Designing an antibody Fv against a predicted redox protein from Bacillota

How does an antibody grip a surface where greasy side chains, charged groups and exposed backbone lie side by side? Covering hydrocarbon is generally favorable, but a polar group that loses its water needs a new partner. That is the problem posed by the loops and helices of our target, a predicted redox protein from Bacillota.

The target sequence is: MDKTVDARGLLCPEPVLLTKKAIEKEKGGTIRVLVDNNAARENVTRLAKSLGWNITITTREDEYEIVLTK

The starting antibody is: VH: QVQLVESGGGVVRPGRSLRLSCAASGFTFSSSYMNWVRQAPGKGLEWVAYISSRRGKKYYRDSVKGRFTISRDDSKNTLYLQMNSLRTEDTAVYYCARSSPLETESGNVTYAMGVWGLGTTVTVSS VL: DIVMTQSPLSLSVTPGEPASISCRSSQSLLESIGNNFLDWYLQKPGHSPQLLIYLVSNRFSGVPDRFSGSGSGTEYTLKISRVEAEDVGVYYCMQLLHPPYTFGQGTKLEIK

In silico complex, binder last:
Amino acid sequence: MDKTVDARGLLCPEPVLLTKKAIEKEKGGTIRVLVDNNAARENVTRLAKSLGWNITITTREDEYEIVLTK
Amino acid sequence: QVQLVESGGGVVRPGRSLRLSCAASGFTFSSSYMNWVRQAPGKGLEWVAYISSRRGKKYYRDSVKGRFTISRDDSKNTLYLQMNSLRTEDTAVYYCARSSPLETESGNVTYAMGVWGLGTTVTVSS
Amino acid sequence: DIVMTQSPLSLSVTPGEPASISCRSSQSLLESIGNNFLDWYLQKPGHSPQLLIYLVSNRFSGVPDRFSGSGSGTEYTLKISRVEAEDVGVYYCMQLLHPPYTFGQGTKLEIK
């Protein structure tokens, strides 16, 4: 477990921008992204898939934990 | 059906405090990001702050940070703006606005301020 | 802070003729997955602001198709193909890329 990106309380596009920054820095391993809205979940997922990461999403109430692995 | 109604505006002297309220109805308030936007007399729109859903994170424009506090009570479907240390440049109509979920033509979801209140007037003068 | 600059600041149009309003941002509003975070609002005289267009070109519910938006990067345009009397008011562009969110100065549209 290398990096956590806490993007809760942020609307698009901020969660995607923070996630992209973390992906570029880590290059591989595990990145956990926390978001609290559907648009952020969908957009982070789309970004990560386009960059070749595997994705697992856990939902708790109205929050999402998006685990990226490569 | 979807409605936002602001209250709590008034005339006060510099250095005093006011608390604005925004009563919400017709949508799920607890899952909504909410904004305050103000407009000085004869001037343009100025974003003040937002609060994320349920006891969420708060963001402010620099000129009000430390003086204003945005908050919410989800049990009352009410958004608040506590304004302390008021200055003459805070004189404005204050609007609350909901960051509404919207679909784009490509089917993606985004957010924009699709629902606005009627505004409440704050006048700060000596 | 991202500065939004509108032109013109005031515009007088004969009914039935087109109108065009420009908005320039101090930095690109384009983000990495291809969206430009620019909205348009209208404030009619004596009313609250209302959303017209979101993400450059998407018309909000109830907005007539004579309104259209275009642009990318730092340059954006709102067009009204045939101005009607009900279009009178002040038009604002707004960036939503980064807090603090910022509006342009406004463009007042009047009927000749």
């Amino acid at each position: 477990m290398d990096k956590t990106v806490d993007a809760r309380g942020l609307l698009c596009p901020e969660p995607v921008l923070l996630t992209k920054k973390a992906i570029e820095k880590e290059k591989g391993g595990t990145i956990r992204v926390l978001v609290d809205n559907n648009a952020a979940r969908e957009n982070v997922t789309r970004l990560a898939k386009s960059l070749g990461w595997n994705i697992t999403i856990t939902t708790r109430e109205d929050e999402y934990e998006i685990v990226l692995t490569k | 059906q979807v409605q936002l109604v602001e209250s709590g505006g008034g005339v006060v002297r510099p250095g005093r405090s006011l608390r604005l309220s925004c009563a919400a109805s017709g949508f799920t308030f607890s899952s909504s990001y909410m904004n305050w936007v103000r407009q000085a007399p004869g001037k343009g729109l100025e974003w003040v702050a937002y609060i994320s859903s349920r006891r969420g994170k708060k963001y402010y424009r620099d000129s009000v940070k430390g003086r204003f506090t945005i908050s919410r009570d989800d049990s009352k479907n009410t958004l608040y703006l506590q304004m302390n240390s008021l200055r003459t440049e805070d004189t404005a109509v204050y609007y609350c606005a909901r960051s509404s979920p919207l679909e784009t033509e490509s089917g993606n979801v985004t957010y924009a301020m699709g629902v606005w209140g009627l505004g409440t007037t704050v006048t700060v003068s000596s | 802070d991202i500065v939004m600059t509108q032109s013109p600041l005031s515009l007088s149009v004969t009914p039935g003729e087109p109108a065009s309003i420009s908005c320039r941002s101090s930095q690109s509003l384009l983000e990495s997955i291809g969206n430009n975070f620019l909205d348009w609002y209208l404030q009619k005289p004596g009313h609250s602001p209302q959303l017209l267009i979101y993400l450059v070109s998407n018309r909000f519910s109830g907005v007539p198709d004579r309104f259209s938006g275009s642009g990318s990067g730092t340059e954006y345009t709102l067009k009204i193909s045939r101005v009607e009397a009900e279009d009178v008011g002040v038009y604002y562009c707004m960036q939503l890329l980064h807090p603090p969110y910022t509006f342009g100065q406004g463009t007042k549209l009047e009927i000749k």

Every structure here is predicted, and every change in binding is a model's judgment rather than a measurement. Antibody residues are labelled heavy or light and numbered sequentially along each chain. Each variant is built on, and compared with, the best design so far, which we call the baseline.

We begin with heavy S52->L and S53->I in CDR-H2. The starting design has no reliable pose, so neither serine has contacts we can assign. Predicted binding is reduced. The larger, greasier side chains leave the pose just as uncertain, and we have no structural explanation.

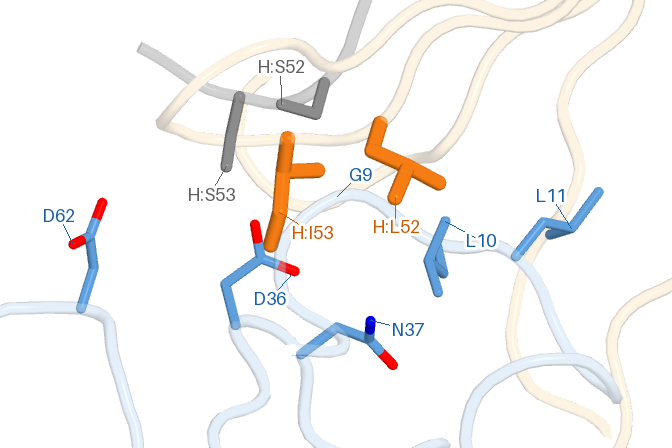
Heavy S52->L and S53->I are shown with target G9, L10, L11 and D36, with old side chains in gray, new ones in orange and target residues in blue. Dashes in these pictures mark polar contacts in a single prediction; a bond that most other predictions lack is treated as absent in the text.

Next come heavy Y33->R in CDR-H1 and heavy N108->S in CDR-H3, again with no trustworthy contacts to start from. This variant is inferior by the score. It also cannot be placed with confidence, and we cannot say which mutation is responsible.

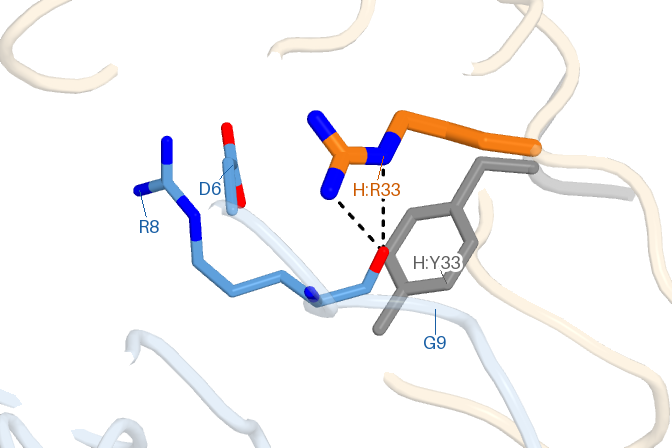
Heavy Y33->R appears with target D6, R8 and G9, the old binder laid onto the new pose.

Still working from the unplaced starting design, we take heavy V109->F in CDR-H3. Predicted binding is improved, and this becomes the baseline. A definite pose emerges, with the phenylalanine against target A39 and E42 and its backbone hydrogen-bonded to target N43. The broad ring probably helps seat the loop on this helix.

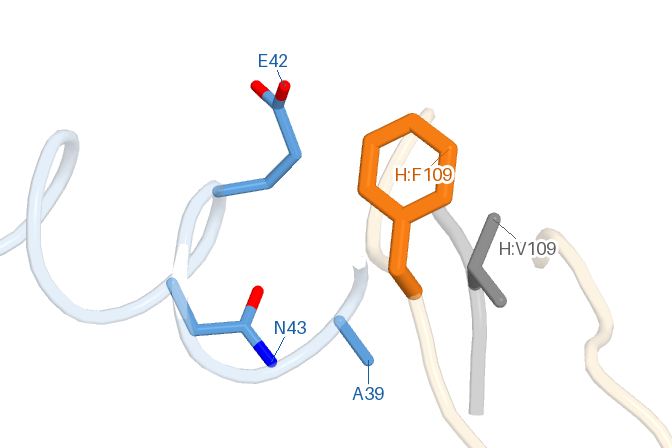
Heavy V109->F is shown beside target A39, E42 and N43.

Now we pair heavy Y59->F in CDR-H2 with light I33->V in CDR-L1. The tyrosine grazes target G9 and L10, while the isoleucine rests on target V16. Predicted binding is essentially unchanged, so the baseline stays. The phenylalanine settles against target L10 and the valine keeps target V16. Elsewhere, heavy G107 gains a backbone hydrogen bond to target R46 while heavy K57 leaves target R8, so small gains and losses may cancel.

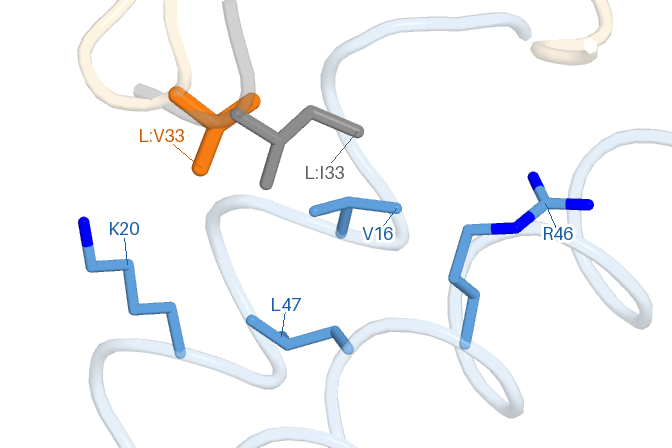
Light I33->V is shown with target V16, K20, R46 and L47.

Consider heavy Y111->F in CDR-H3 together with light S32->P in CDR-L1. The tyrosine lies against target L11, N37 and A39 and hydrogen-bonds to the backbone of target N38; the serine touches target K20. The variant is far superior by the score, and both mutations are kept.

The phenylalanine gives up the hydrogen bond but adds target C12, and the proline spans target V16, L17 and K20. Heavy Y50 and S99 also close onto target L11, and heavy Y59 onto target L10. Better coverage of nonpolar surface is the likely reason, though this variant cannot divide the credit.

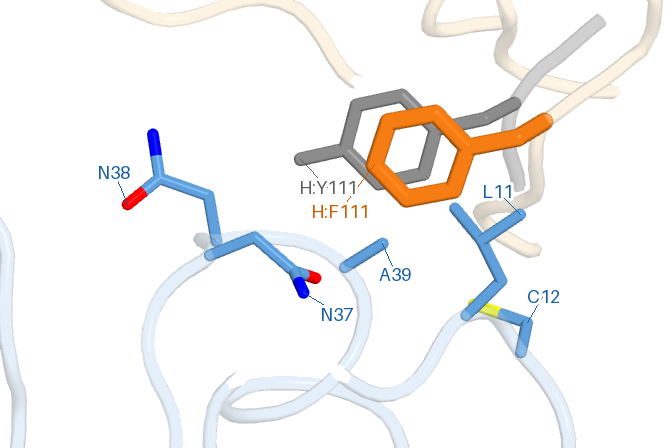
Heavy Y111->F is shown among target L11, C12, N37, N38 and A39.

At those same positions, with the contacts just described, we try heavy F111->Y and light P32->G. Predicted binding is sharply reduced. The tyrosine misses target C12, the glycine only brushes target L17 and K20, and target L11 loses heavy Y50, heavy S99 and light Y101. Together, the mutations seem to loosen the hydrophobic packing.

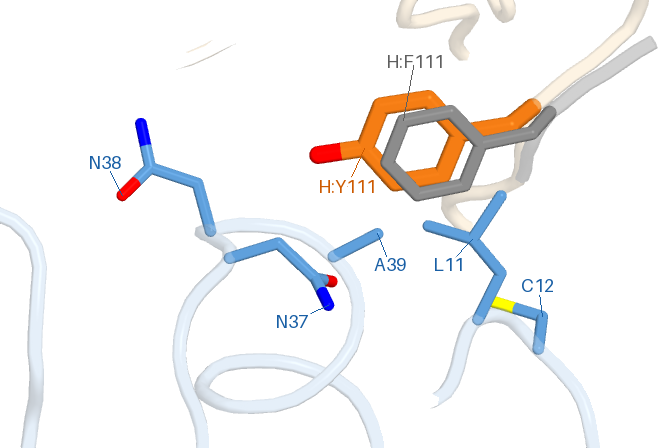
Heavy F111->Y is drawn with target L11, C12, N37, N38 and A39.

Light P32->L changes only the proline lying across target V16, L17 and K20. By the score, the result is far inferior. Leucine reaches the same three residues, so the contacts do not explain the loss. Proline restricts its own backbone, and may hold CDR-L1 in a shape that greasiness alone cannot supply.

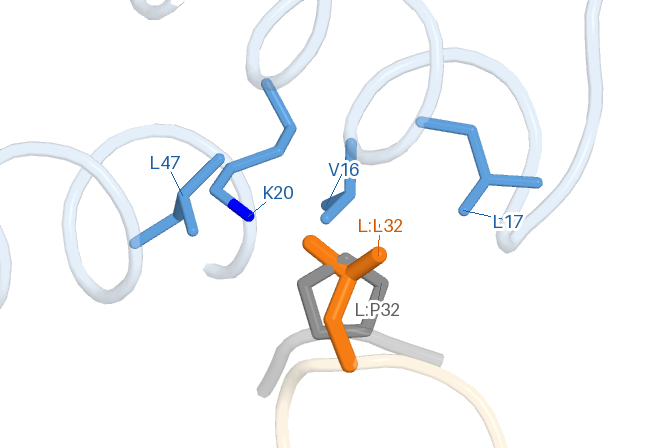
Light P32->L appears with target V16, L17, K20 and L47.

Back in CDR-H2, heavy S53->D replaces a serine that just reaches target D36. Predicted binding is reduced. The new carboxylate sits close to that of target D36, and heavy Y33 loses its packing there. Repulsion between like charges is the natural inference.

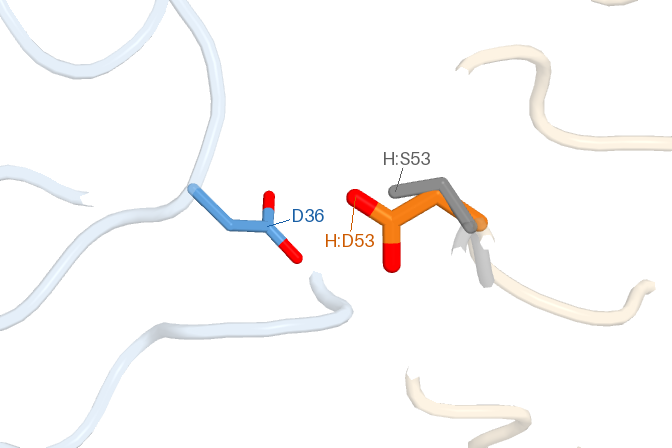
Heavy S53->D is shown next to target D36.

In the same loop we combine heavy Y50->F and S53->G. The tyrosine hydrogen-bonds to the backbone of target G9 and leans on target L11, while the serine skims target D36. This variant is far inferior by the score. The phenylalanine only grazes target G9, the glycine makes no lasting contact, and heavy S99 and light Y101 come away from target L11. The missing tyrosine hydroxyl is a plausible cause, but glycine's flexibility could contribute.

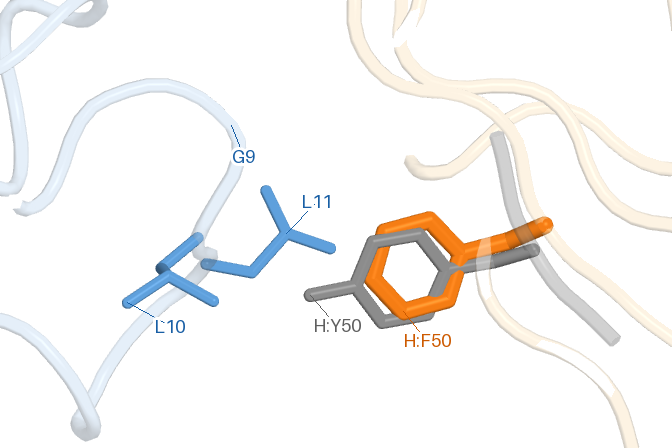
Heavy Y50->F is shown with target G9, L10 and L11.

We turn to light I33->L and F37->Y in CDR-L1. In the current baseline, the isoleucine touches target N43 and L47, and the phenylalanine covers target C12 and P13. Predicted binding is improved, and both mutations join the baseline. The leucine adds target V16 and R46 and the tyrosine keeps the ring's partners, although heavy R55 leaves target R8. Leucine's shape may bridge the two helices better, but neither mutation is tested alone.

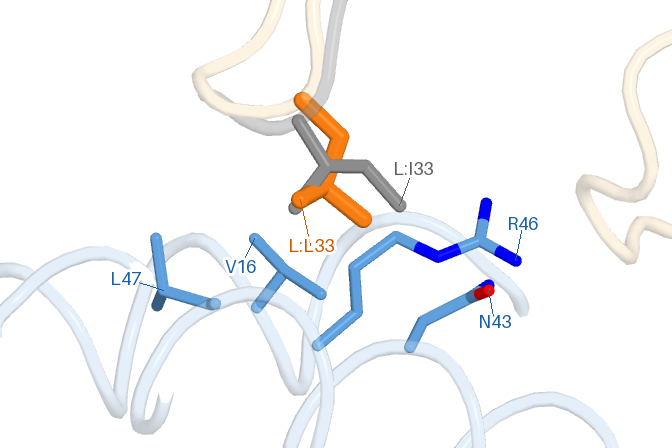
Light I33->L is drawn among target V16, N43, R46 and L47.

Heavy Y50->W exchanges the tyrosine that bonds to the target G9 backbone and touches target L11. We see a large reduction in predicted binding. Tryptophan keeps target L11 but loses the hydrogen bond. Heavy Y33 also loses its bonds to the backbone of target G9 and L10, along with its packing on target D36. The bulkier ring apparently disrupts a closely fitted polar network.

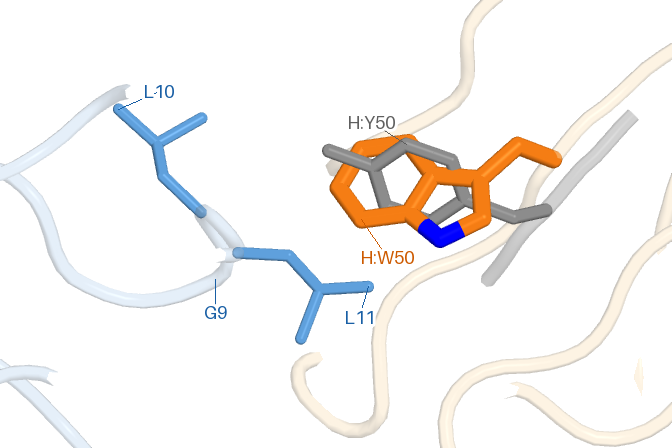
Heavy Y50->W appears beside target G9, L10 and L11.

In CDR-H3, heavy P101->E replaces a residue with no persistent target contact. The score is about level, and the mutation is not kept. Glutamate touches target A39 and hydrogen-bonds to its backbone, while heavy R54 and R55 pick up target E61 and R8, respectively. The cost of stripping water from a carboxylate may offset these additions.

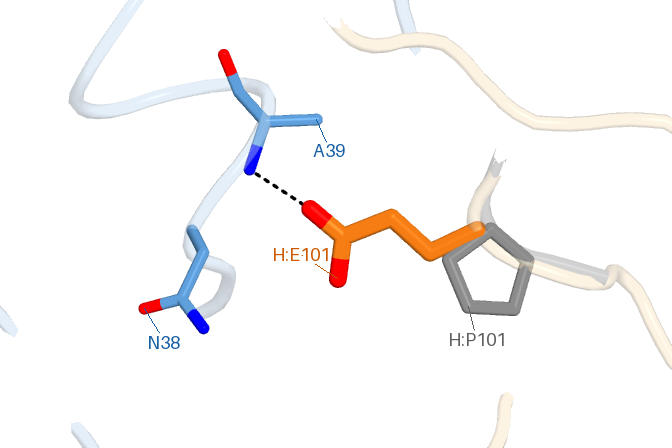
Heavy P101->E is shown with target N38 and A39.

Light E31->D shortens a CDR-L1 side chain resting on target P13. Predicted binding stays about the same, and we retain the glutamate. Aspartate still reaches target P13, and heavy R55 regains target R8. With charge and contact preserved, length seems to matter little here.

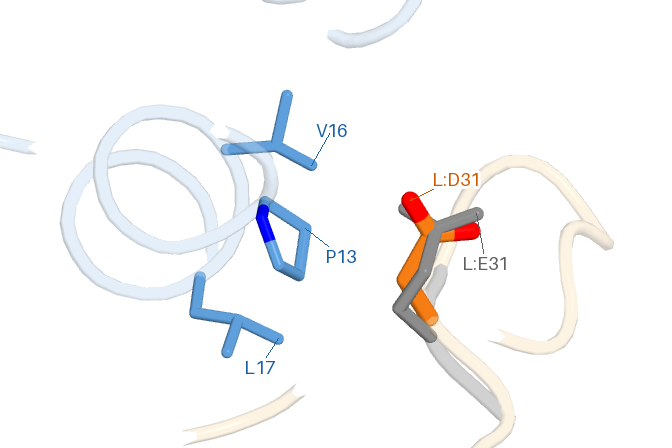
Light E31->D is drawn with target P13, V16 and L17.

Now take heavy N108->F in CDR-H3 with light L97->N in CDR-L3. The asparagine hydrogen-bonds to target R46, and the leucine sits against target P13. The pair is inferior by the score. Phenylalanine lies along target R46 without the bond, the new asparagine merely skims target P13 and E14, and light Y101 loses target L11. Either the lost bond or the thinner packing could be responsible.

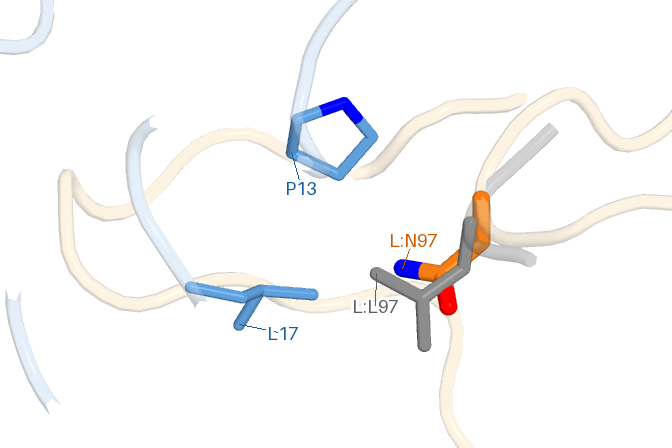
Light L97->N is shown with target P13 and L17.

Heavy G107->P alters a CDR-H3 glycine whose backbone hydrogen-bonds to target R46. Predicted binding is greatly reduced. Proline touches that arginine but the bond is gone, and heavy S99 leaves target L11, although heavy R55 gains target R8. The loop probably needs a backbone geometry that glycine allows and proline does not.

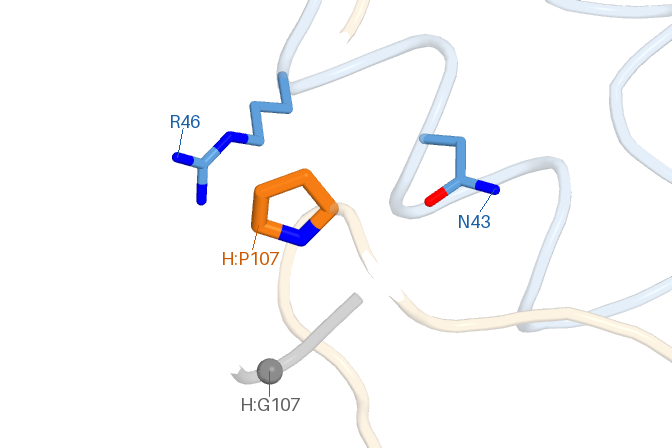
Heavy G107->P appears with target N43 and R46, the old binder laid onto the new pose.

The best design therefore carries heavy V109->F and Y111->F with light S32->P, I33->L and F37->Y. It is far superior to the start by the score, and its interface is confidently predicted.

Its sequence is: VH: QVQLVESGGGVVRPGRSLRLSCAASGFTFSSSYMNWVRQAPGKGLEWVAYISSRRGKKYYRDSVKGRFTISRDDSKNTLYLQMNSLRTEDTAVYYCARSSPLETESGNFTFAMGVWGLGTTVTVSS VL: DIVMTQSPLSLSVTPGEPASISCRSSQSLLEPLGNNYLDWYLQKPGHSPQLLIYLVSNRFSGVPDRFSGSGSGTEYTLKISRVEAEDVGVYYCMQLLHPPYTFGQGTKLEIK

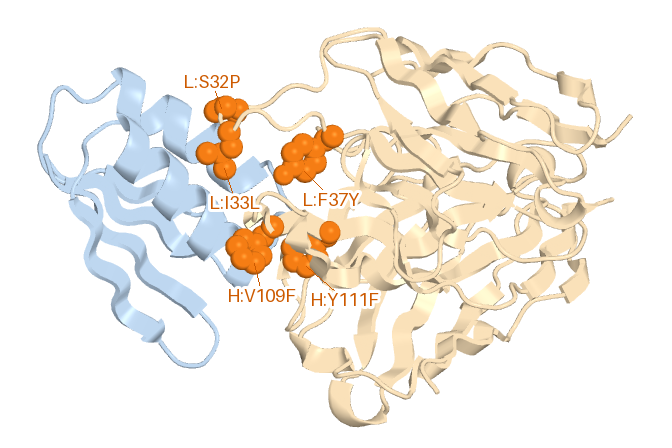
The whole final complex has the target in pale blue, the binder in pale orange and the side chains that differ from the start as orange spheres.

So what does this target want? The predictions favor nonpolar cover over target L11, C12 and P13, supplied by the rings of heavy F111, light Y37 and light Y101, together with light L97. On the target's helices, they favor phenylalanine at heavy 109, proline at light 32 and leucine at light 33. The first two have support from single mutations, whereas light L33, light Y37 and heavy F111 are supported only as members of pairs.

Around that packing, the predictions favor specific hydrogen bonds: tyrosines at heavy 33 and 50 for the backbone around target G9, and glycine and asparagine at heavy 107 and 108 for target R46. They argue against an acid at heavy 53 facing target D36, tryptophan at heavy 50, leucine at light 32 and proline at heavy 107. In these models, an extra contact is no guarantee of progress, and the favored designs cover the hydrophobic surface while keeping the hydrogen bonds at target G9 and R46 intact.